A phenylalanine on a loop of the target, a DC1 domain-containing protein from Brassicaceae, is the landmark of this site: side chains from three helices of a 91-residue minibinder gather around it.

Target sequence: MSPSMAIQHFTHIHPLTKVDGQGGFMCNGCNTYGFGTTYRCVTCDYDLHDHCATCPPTLLSFMHPQHELQRVFRGPDQRQHNRRMCDICDKSVEGLYYHCEPCDFDVHPLCT

Starting binder: NNLLLKMNWSDREIKEFRRFFREAIRRLREMRRRGEKEFVMEIPPDIARMARLNPEHAAQVLSRLFGRISLVIFRKGGSYYQRFRRLPESQ

Here is the predicted structure of the unmutated complex.
């Protein structure tokens, strides 16, 4: 039996179910706080922002119209040694983010 | 909105829009921290056309970051302004 609201996300091995009204949570994708709607693993303590759960592998954003952005995921080992900053909001990018290699432009999924 | 992205905005206009948007984010964080309900920013003339043509994108990004925010563009004295207002939880 398949849940009609479940999705598979490449960052997690279990299905995630959309849940509304959860209050505050920490997104396990982009590692920033969220509130309200989450995609949540019913068997793990794993949450994603709605936007992070549905963000495509490539994307053209008004925030960087020069080139398509590529979705990148940095694991915990990579994050500890290489600090990168979002070019839109000036906070660190940790985990999921979008990148433009020709321009060395980085941006959170929520900031696209 | 892809059509708006293909309108050949200049590098200067894009930089100005990012600067304006980054300042808006900074002001929104401060508004939340101080418990304020609203503020206004002048839209720079060089980006007024850009900002007026794609208000939905700004609303989408800010809603993701800050929740329910009202964004109203208005004109006063020949300049364009944007009002940012936190909306109460309702509906």
């Amino acid at each position: 039996m398949s849940p009609s609201m479940a999705i598979q996300h490449f960052t997690h091995i279990h299905p995630l179910t959309k849940v509304d009204g959860q209050g505050g949570f920490m997104c396990n994708g982009c590692n920033t706080y969220g509130f309200g709607t989450t995609y949540r693993c019913v068997t793990c303590d794993y949450d994603l922002h709605d936007h992070c759960a549905t963000c495509p592998p490539t994307l053209l954003s008004f925030m960087h119209p020069q080139h398509e952005l590529q979705r990148v995921f940095r694991g915990p080992d990579q994050r500890q040694h290489n600090r990168r900053m979002c070019d839109i909001c000036d906070k660190s990018v940790e985990g999921l983010y979008y990148h433009c290699e020709p321009c060395d432009f980085d941006v959170h999924p929520l900031c696209t | 909105n892809n059509l708006l992205l293909k309108m050949n905005w200049s590098d200067r206009e894009i930089k100005e829009f990012r600067r304006f948007f980054r300042e808006a984010i900074r002001r929104l964080r401060e508004m939340r921290r101080r418990g304020e309900k609203e503020f206004v920013m002048e839209i720079p003339p060089d980006i007024a056309r850009m900002a007026r043509l794609n208000p939905e994108h700004a609303a989408q990004v800010l809603s993701r970051l800050f929740g329910r925010i009202s964004l109203v563009i208005f004109r006063k004295g020949g300049s364009y302004y944007q009002r940012f207002r936190r909306l109460p939880e309702s509906q």

That residue is target F62. The binder also reaches the target's loop at D87 to K91 and its end at L110 to T112. Each variant modifies the working design, the best binder so far, and residues belong to the binder unless marked as the target's. All structures and binding changes are computed predictions, unconfirmed by experiment.

## Variant 1

Problem: What does L5I+R22K+A58M do to the starting binder?

Solution: Predicted affinity increases, and this becomes the working design. I5 keeps leucine's contacts with target L60, S61 and F62 and adds P65. K22 preserves the salt bridge to target D90, trading a backbone hydrogen bond to D87 for packing against I88. M58 makes no steady contact. Broader hydrophobic packing may explain the gain.

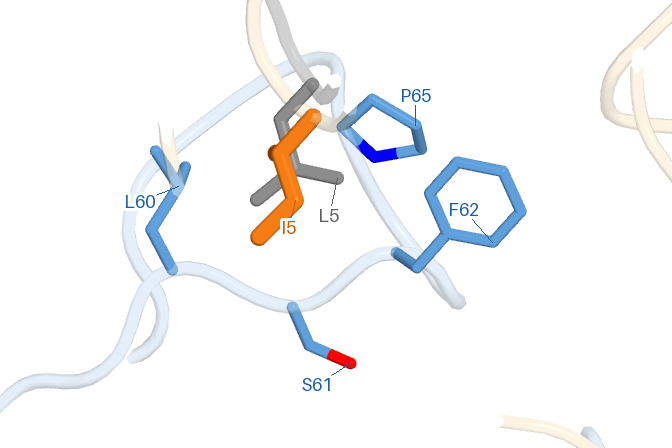
L5I, with the old side chain gray, the new one orange, and target L60, S61, F62 and P65 blue. The close-ups each come from a single predicted structure, whose polar contacts are dashed; only those that persist from model to model count as bonds in the text.

## Variant 2

Problem: How does I14F+V61F+R64F fare?

Solution: Predicted affinity decreases sharply, with no reliable model of the complex. In the working design, I14 touches target P65 and Q66, V61 touches target M63 and C111, and R64 hydrogen-bonds to the target backbone at L110 and T112. Phenylalanine's side chain cannot make those bonds, and the rings may crowd the interface.

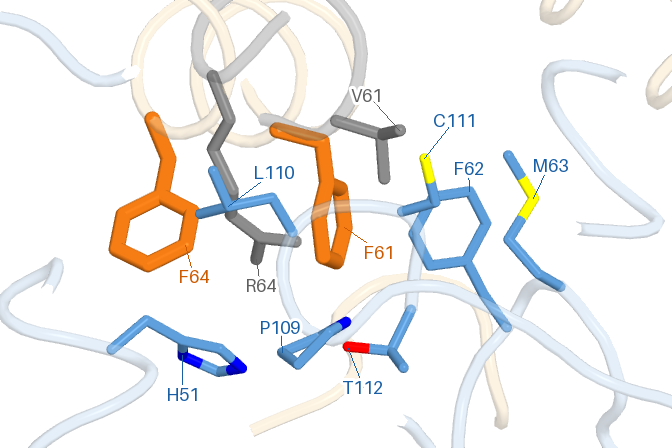
R64F and V61F near target H51, L110, C111 and T112.

## Variant 3

Problem: What follows from L4I+F17L+H57W?

Solution: Predicted affinity is essentially unchanged, so the working design stays. I4 and L17 touch target F62, while W57 keeps histidine's contacts and adds a hydrogen bond to the target's T112 backbone. Losses elsewhere, including F21 against target I88, may offset this.

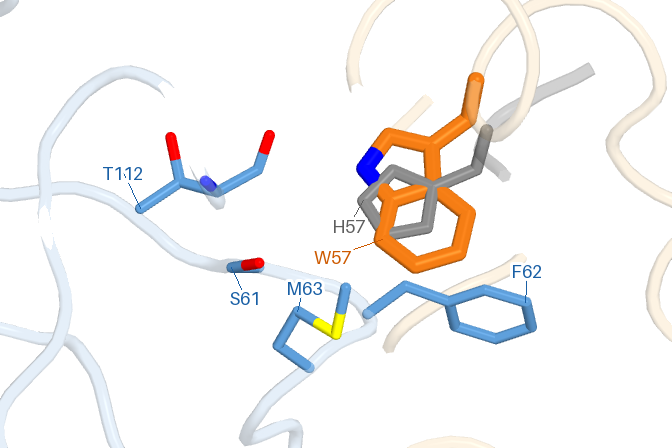
H57W beside target F62, M63 and T112.

## Variant 4

Problem: Where does N2D+F17L+H57D lead?

Solution: To a large decrease in predicted affinity. Beforehand, N2 has no steady partner, F17 touches target F62, and H57 touches target F62, M63 and T112. The variant cannot be placed with confidence, so contacts leave the loss unexplained.

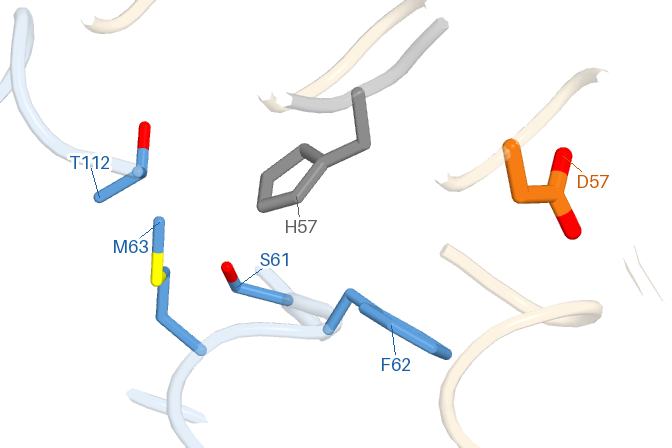
H57D, overlaid on the earlier design's pose, near target F62, M63 and T112.

## Variant 5

Problem: What happens with V61A+R64I+L65I?

Solution: Predicted affinity falls steeply, and the binding arrangement is uncertain. The original trio holds the region around target L110 and C111. Alanine offers less packing surface, I64 lacks arginine's hydrogen-bonding group, and I65 branches closer to the backbone than leucine. Any of these could matter.

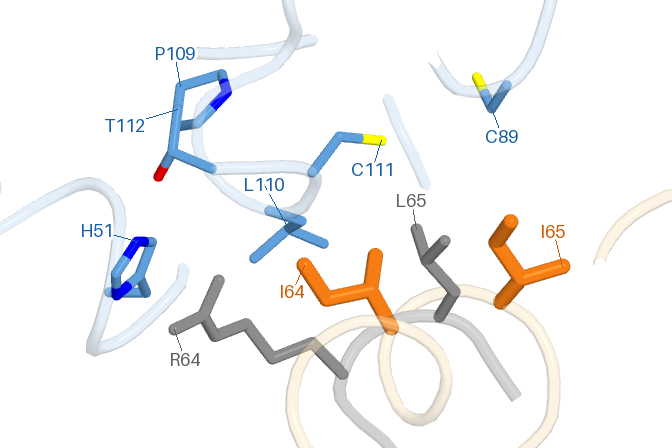
R64I and L65I, overlaid on the earlier design's pose, near target H51, L110 and C111.

## Variant 6

Problem: How does the binder respond to I5V+F21Y+K22Y?

Solution: Its predicted affinity decreases greatly, and no dependable pose emerges. Y22 lacks the charge that pairs lysine with target D90, Y21 brings a hydroxyl to hydrophobic target M63 and I88, and V5 shortens a side chain lying along the target's F62 loop. All are plausible costs.

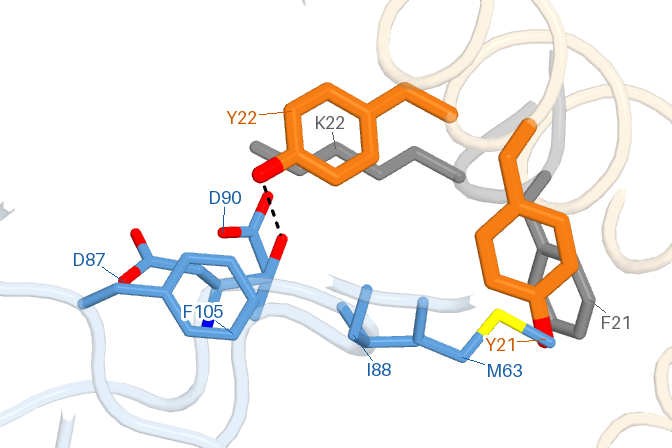
K22Y and F21Y near target M63, I88 and D90.

## Variant 7

Problem: What is the effect of L4V+F17L+P55L?

Solution: Predicted affinity increases, and all three substitutions carry forward. L17 touches target M63 as well as F62, while V4 and L55 have no steady partners. F21 and M58 now reach target F62 as W9 leaves it. Repacking may help, but F17L also appears in variants 3 and 4, so it cannot claim the credit alone.

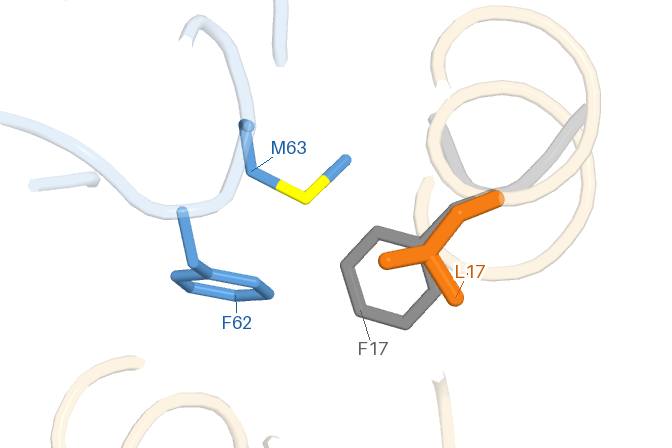
F17L beside target F62 and M63.

## Variant 8

Problem: What comes of R29E+N54F+Q82M?

Solution: Predicted affinity holds about level, and the variant is set aside. E29 replaces a like-charge encounter with target K91 by a salt bridge, but loses arginine's hydrogen bond to the target's C89 backbone, perhaps an even trade. F54 touches target F62 as asparagine does, and M82 has no steady contact.

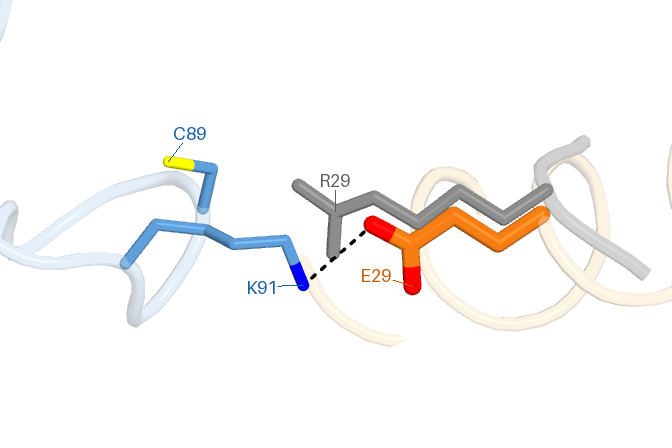
R29E beside target C89 and K91.

## Variant 9

Problem: How does K6R+I14L+V61A compare?

Solution: There is a steep decrease in predicted affinity, without a trustworthy pose. The replaced residues touch target L60 (K6), P65 and Q66 (I14), and C111 and T112 (V61). These substitutions preserve charge or hydrophobic character, suggesting that size and shape matter.

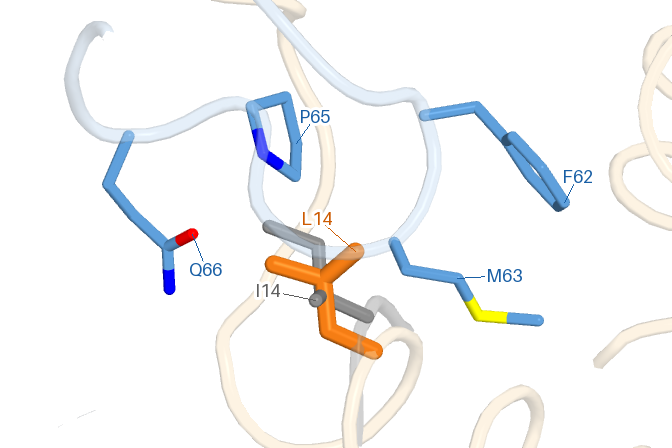
I14L near target P65 and Q66.

## Variant 10

Problem: What does N54F+H57D+Q82M do?

Solution: It increases predicted affinity and becomes the working design. Positions 54 and 57 still touch target F62, and M82 still lacks a steady partner. R18 gains packing with target I88, and V61 with target F62. A ring at 54 may suit its aromatic neighbour, but each substitution has appeared earlier without a gain, so context seems important.

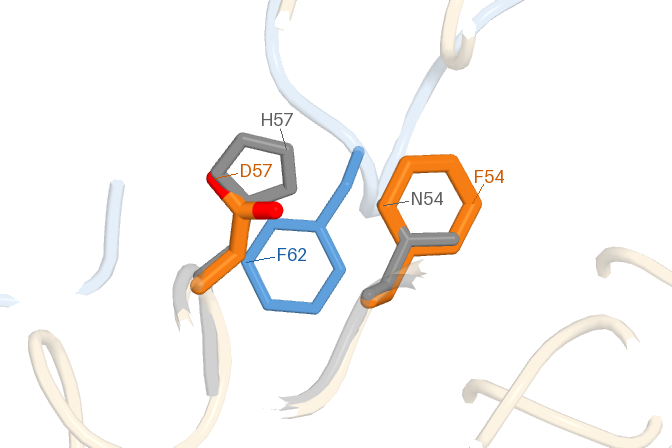
N54F and H57D beside target F62.

## Variant 11

Problem: What about D11S+I25Y+V61F?

Solution: Predicted affinity drops sharply, leaving the binder's placement unresolved. D11 only grazes target Q66, whereas I25 rests on target I88 and V61 sits among target F62, C111 and T112. Aromatic rings may be too large for those two spots.

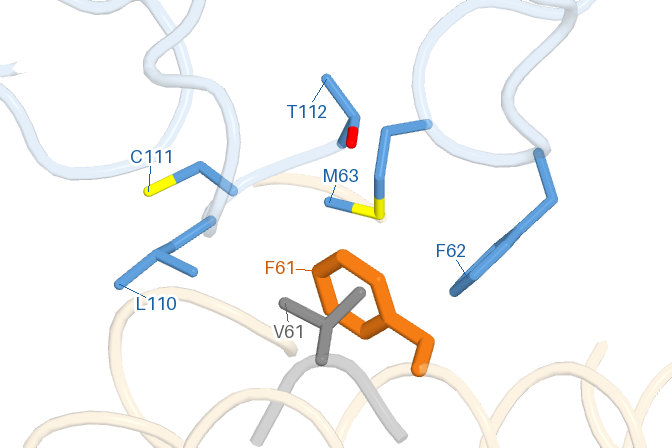
V61F near target F62, C111 and T112.

## Variant 12

Problem: How does L17A+K22G+V61I turn out?

Solution: A large decrease in predicted affinity follows, with no convincing pose. A17 has less reach toward target M63, G22 cannot form the salt bridge to target D90 and may loosen its helix, and I61 adds bulk near target C111.

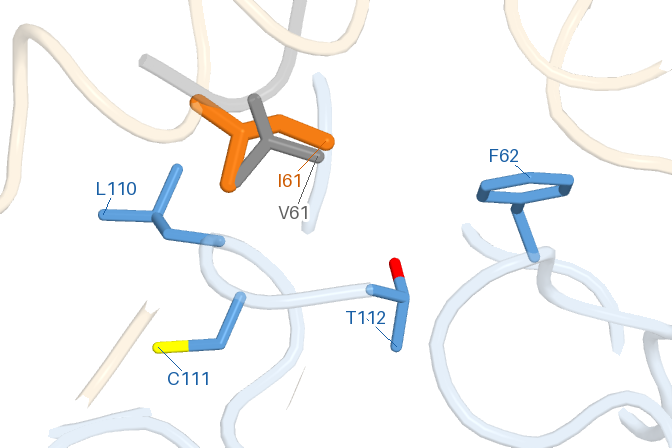
V61I near target F62, L110, C111 and T112.

## Variant 13

Problem: What results from K6Y+I14F+R29M?

Solution: Predicted affinity decreases markedly. Y6 shifts from target L60 to P65, F14 keeps target P65 but loses Q66, and M29 gives up the hydrogen bond to target C89. I5 also loses target L60, S61 and F62, suggesting that the new rings displace the first helix.

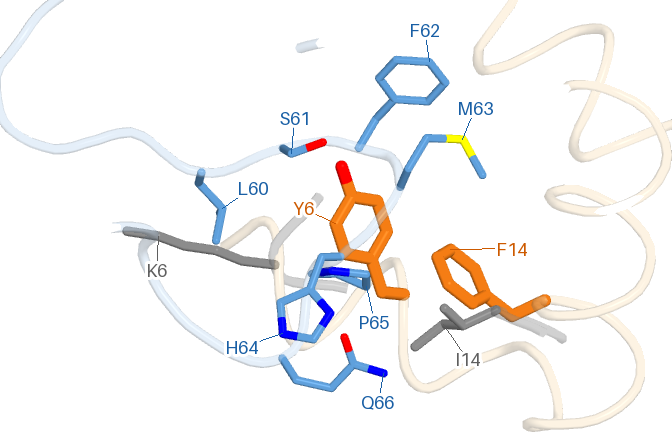
I14F and K6Y along the target loop from L60 to Q66.

## Variant 14

Problem: Where does R18L+R29K+L65Q take the design?

Solution: Predicted affinity falls a long way. L18 loses arginine's hydrogen bonds to target H64 and the M63 backbone, along with its packing on F105. K29 merely brushes target C89 and K91. Q65 gains a hydrogen bond to the target's L110 backbone but loses C111. The missing arginine bonds are a likely cost.

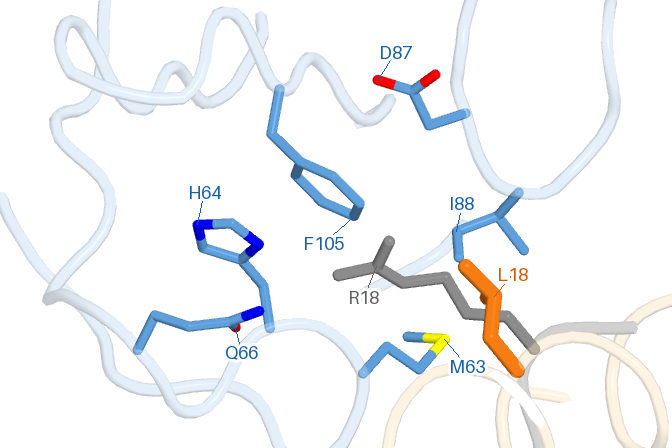
R18L near target M63, H64, I88 and F105.

## Variant 15

Problem: What changes with I14T+F21V+F54I?

Solution: Predicted affinity decreases substantially. T14 loses target Q66, and V21 retains target M63 but loses F62 and I88. I54 still touches target F62. Valine seems too short to span the two target loops as F21 does.

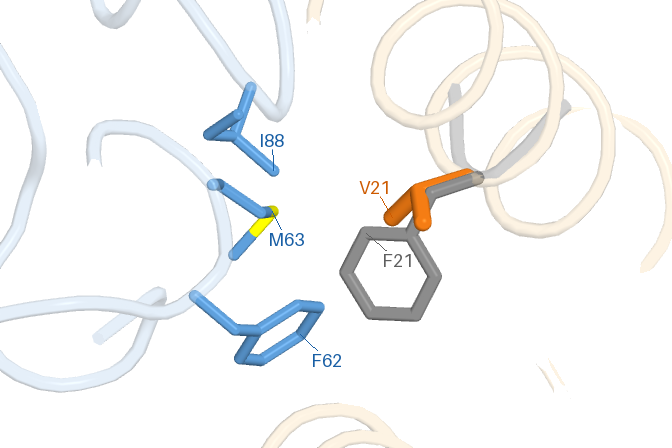
F21V beside target F62, M63 and I88.

## Variant 16

Problem: How does D11T+F54L+L65V perform?

Solution: Predicted affinity decreases. T11 has no steady contact, L54 keeps target F62, and the shorter V65 holds target L110 but loses C111. I14 also loses target Q66 and R18 loses target I88, so thinner packing may be responsible.

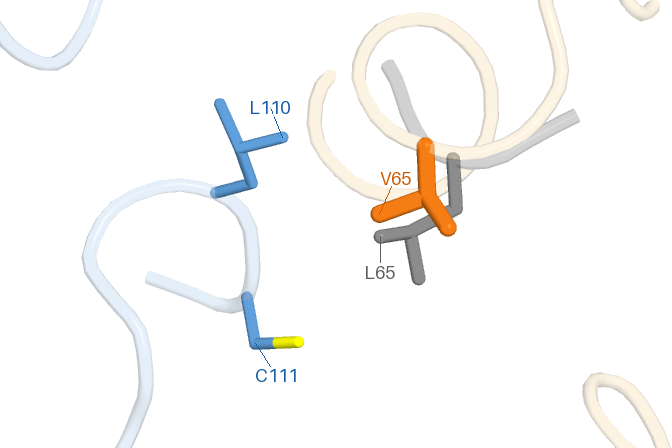
L65V beside target L110 and C111.

## What the target wants

The best design combines variants 1, 7 and 10, giving L4V+L5I+F17L+R22K+N54F+P55L+H57D+A58M+Q82M. Its predicted affinity is far above the starting binder's, and its interface is confidently modelled.

Final binder: NNLVIKMNWSDREIKELRRFFKEAIRRLREMRRRGEKEFVMEIPPDIARMARLFLEDMAQVLSRLFGRISLVIFRKGGSYYMRFRRLPESQ

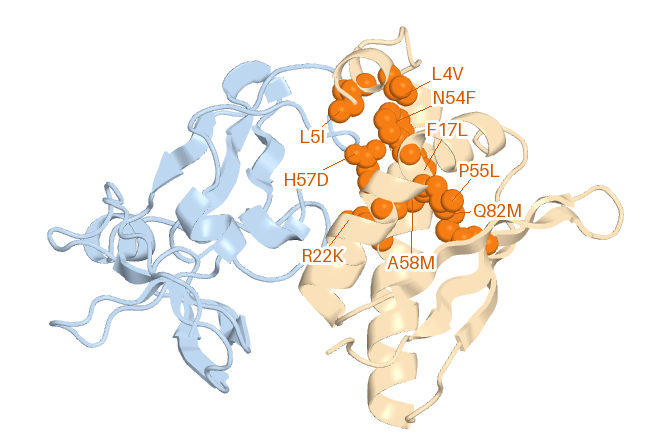
The final complex, with the target pale blue, the binder pale orange, and side chains that differ from the start as orange spheres.

Because substitutions come in groups, preferences at single positions are inferences. The predictions favor a mostly hydrophobic collar around target F62, built from I5, F21, F54, M58 and V61, with D57 accepted alongside. F21's ring also links target M63 and I88. Medium aliphatic side chains suit positions 14, 17, 25 and 65, against target P65, M63, I88 and L110 respectively.

Around this packing, the predictions favor arginines at 18 and 64 to hydrogen-bond with the target backbone, and a positive side chain at 22 for target D90. They disfavor combinations that remove those polar anchors, put rings at 14 or 25, shrink 21 or 65, or replace V61 with something larger or smaller.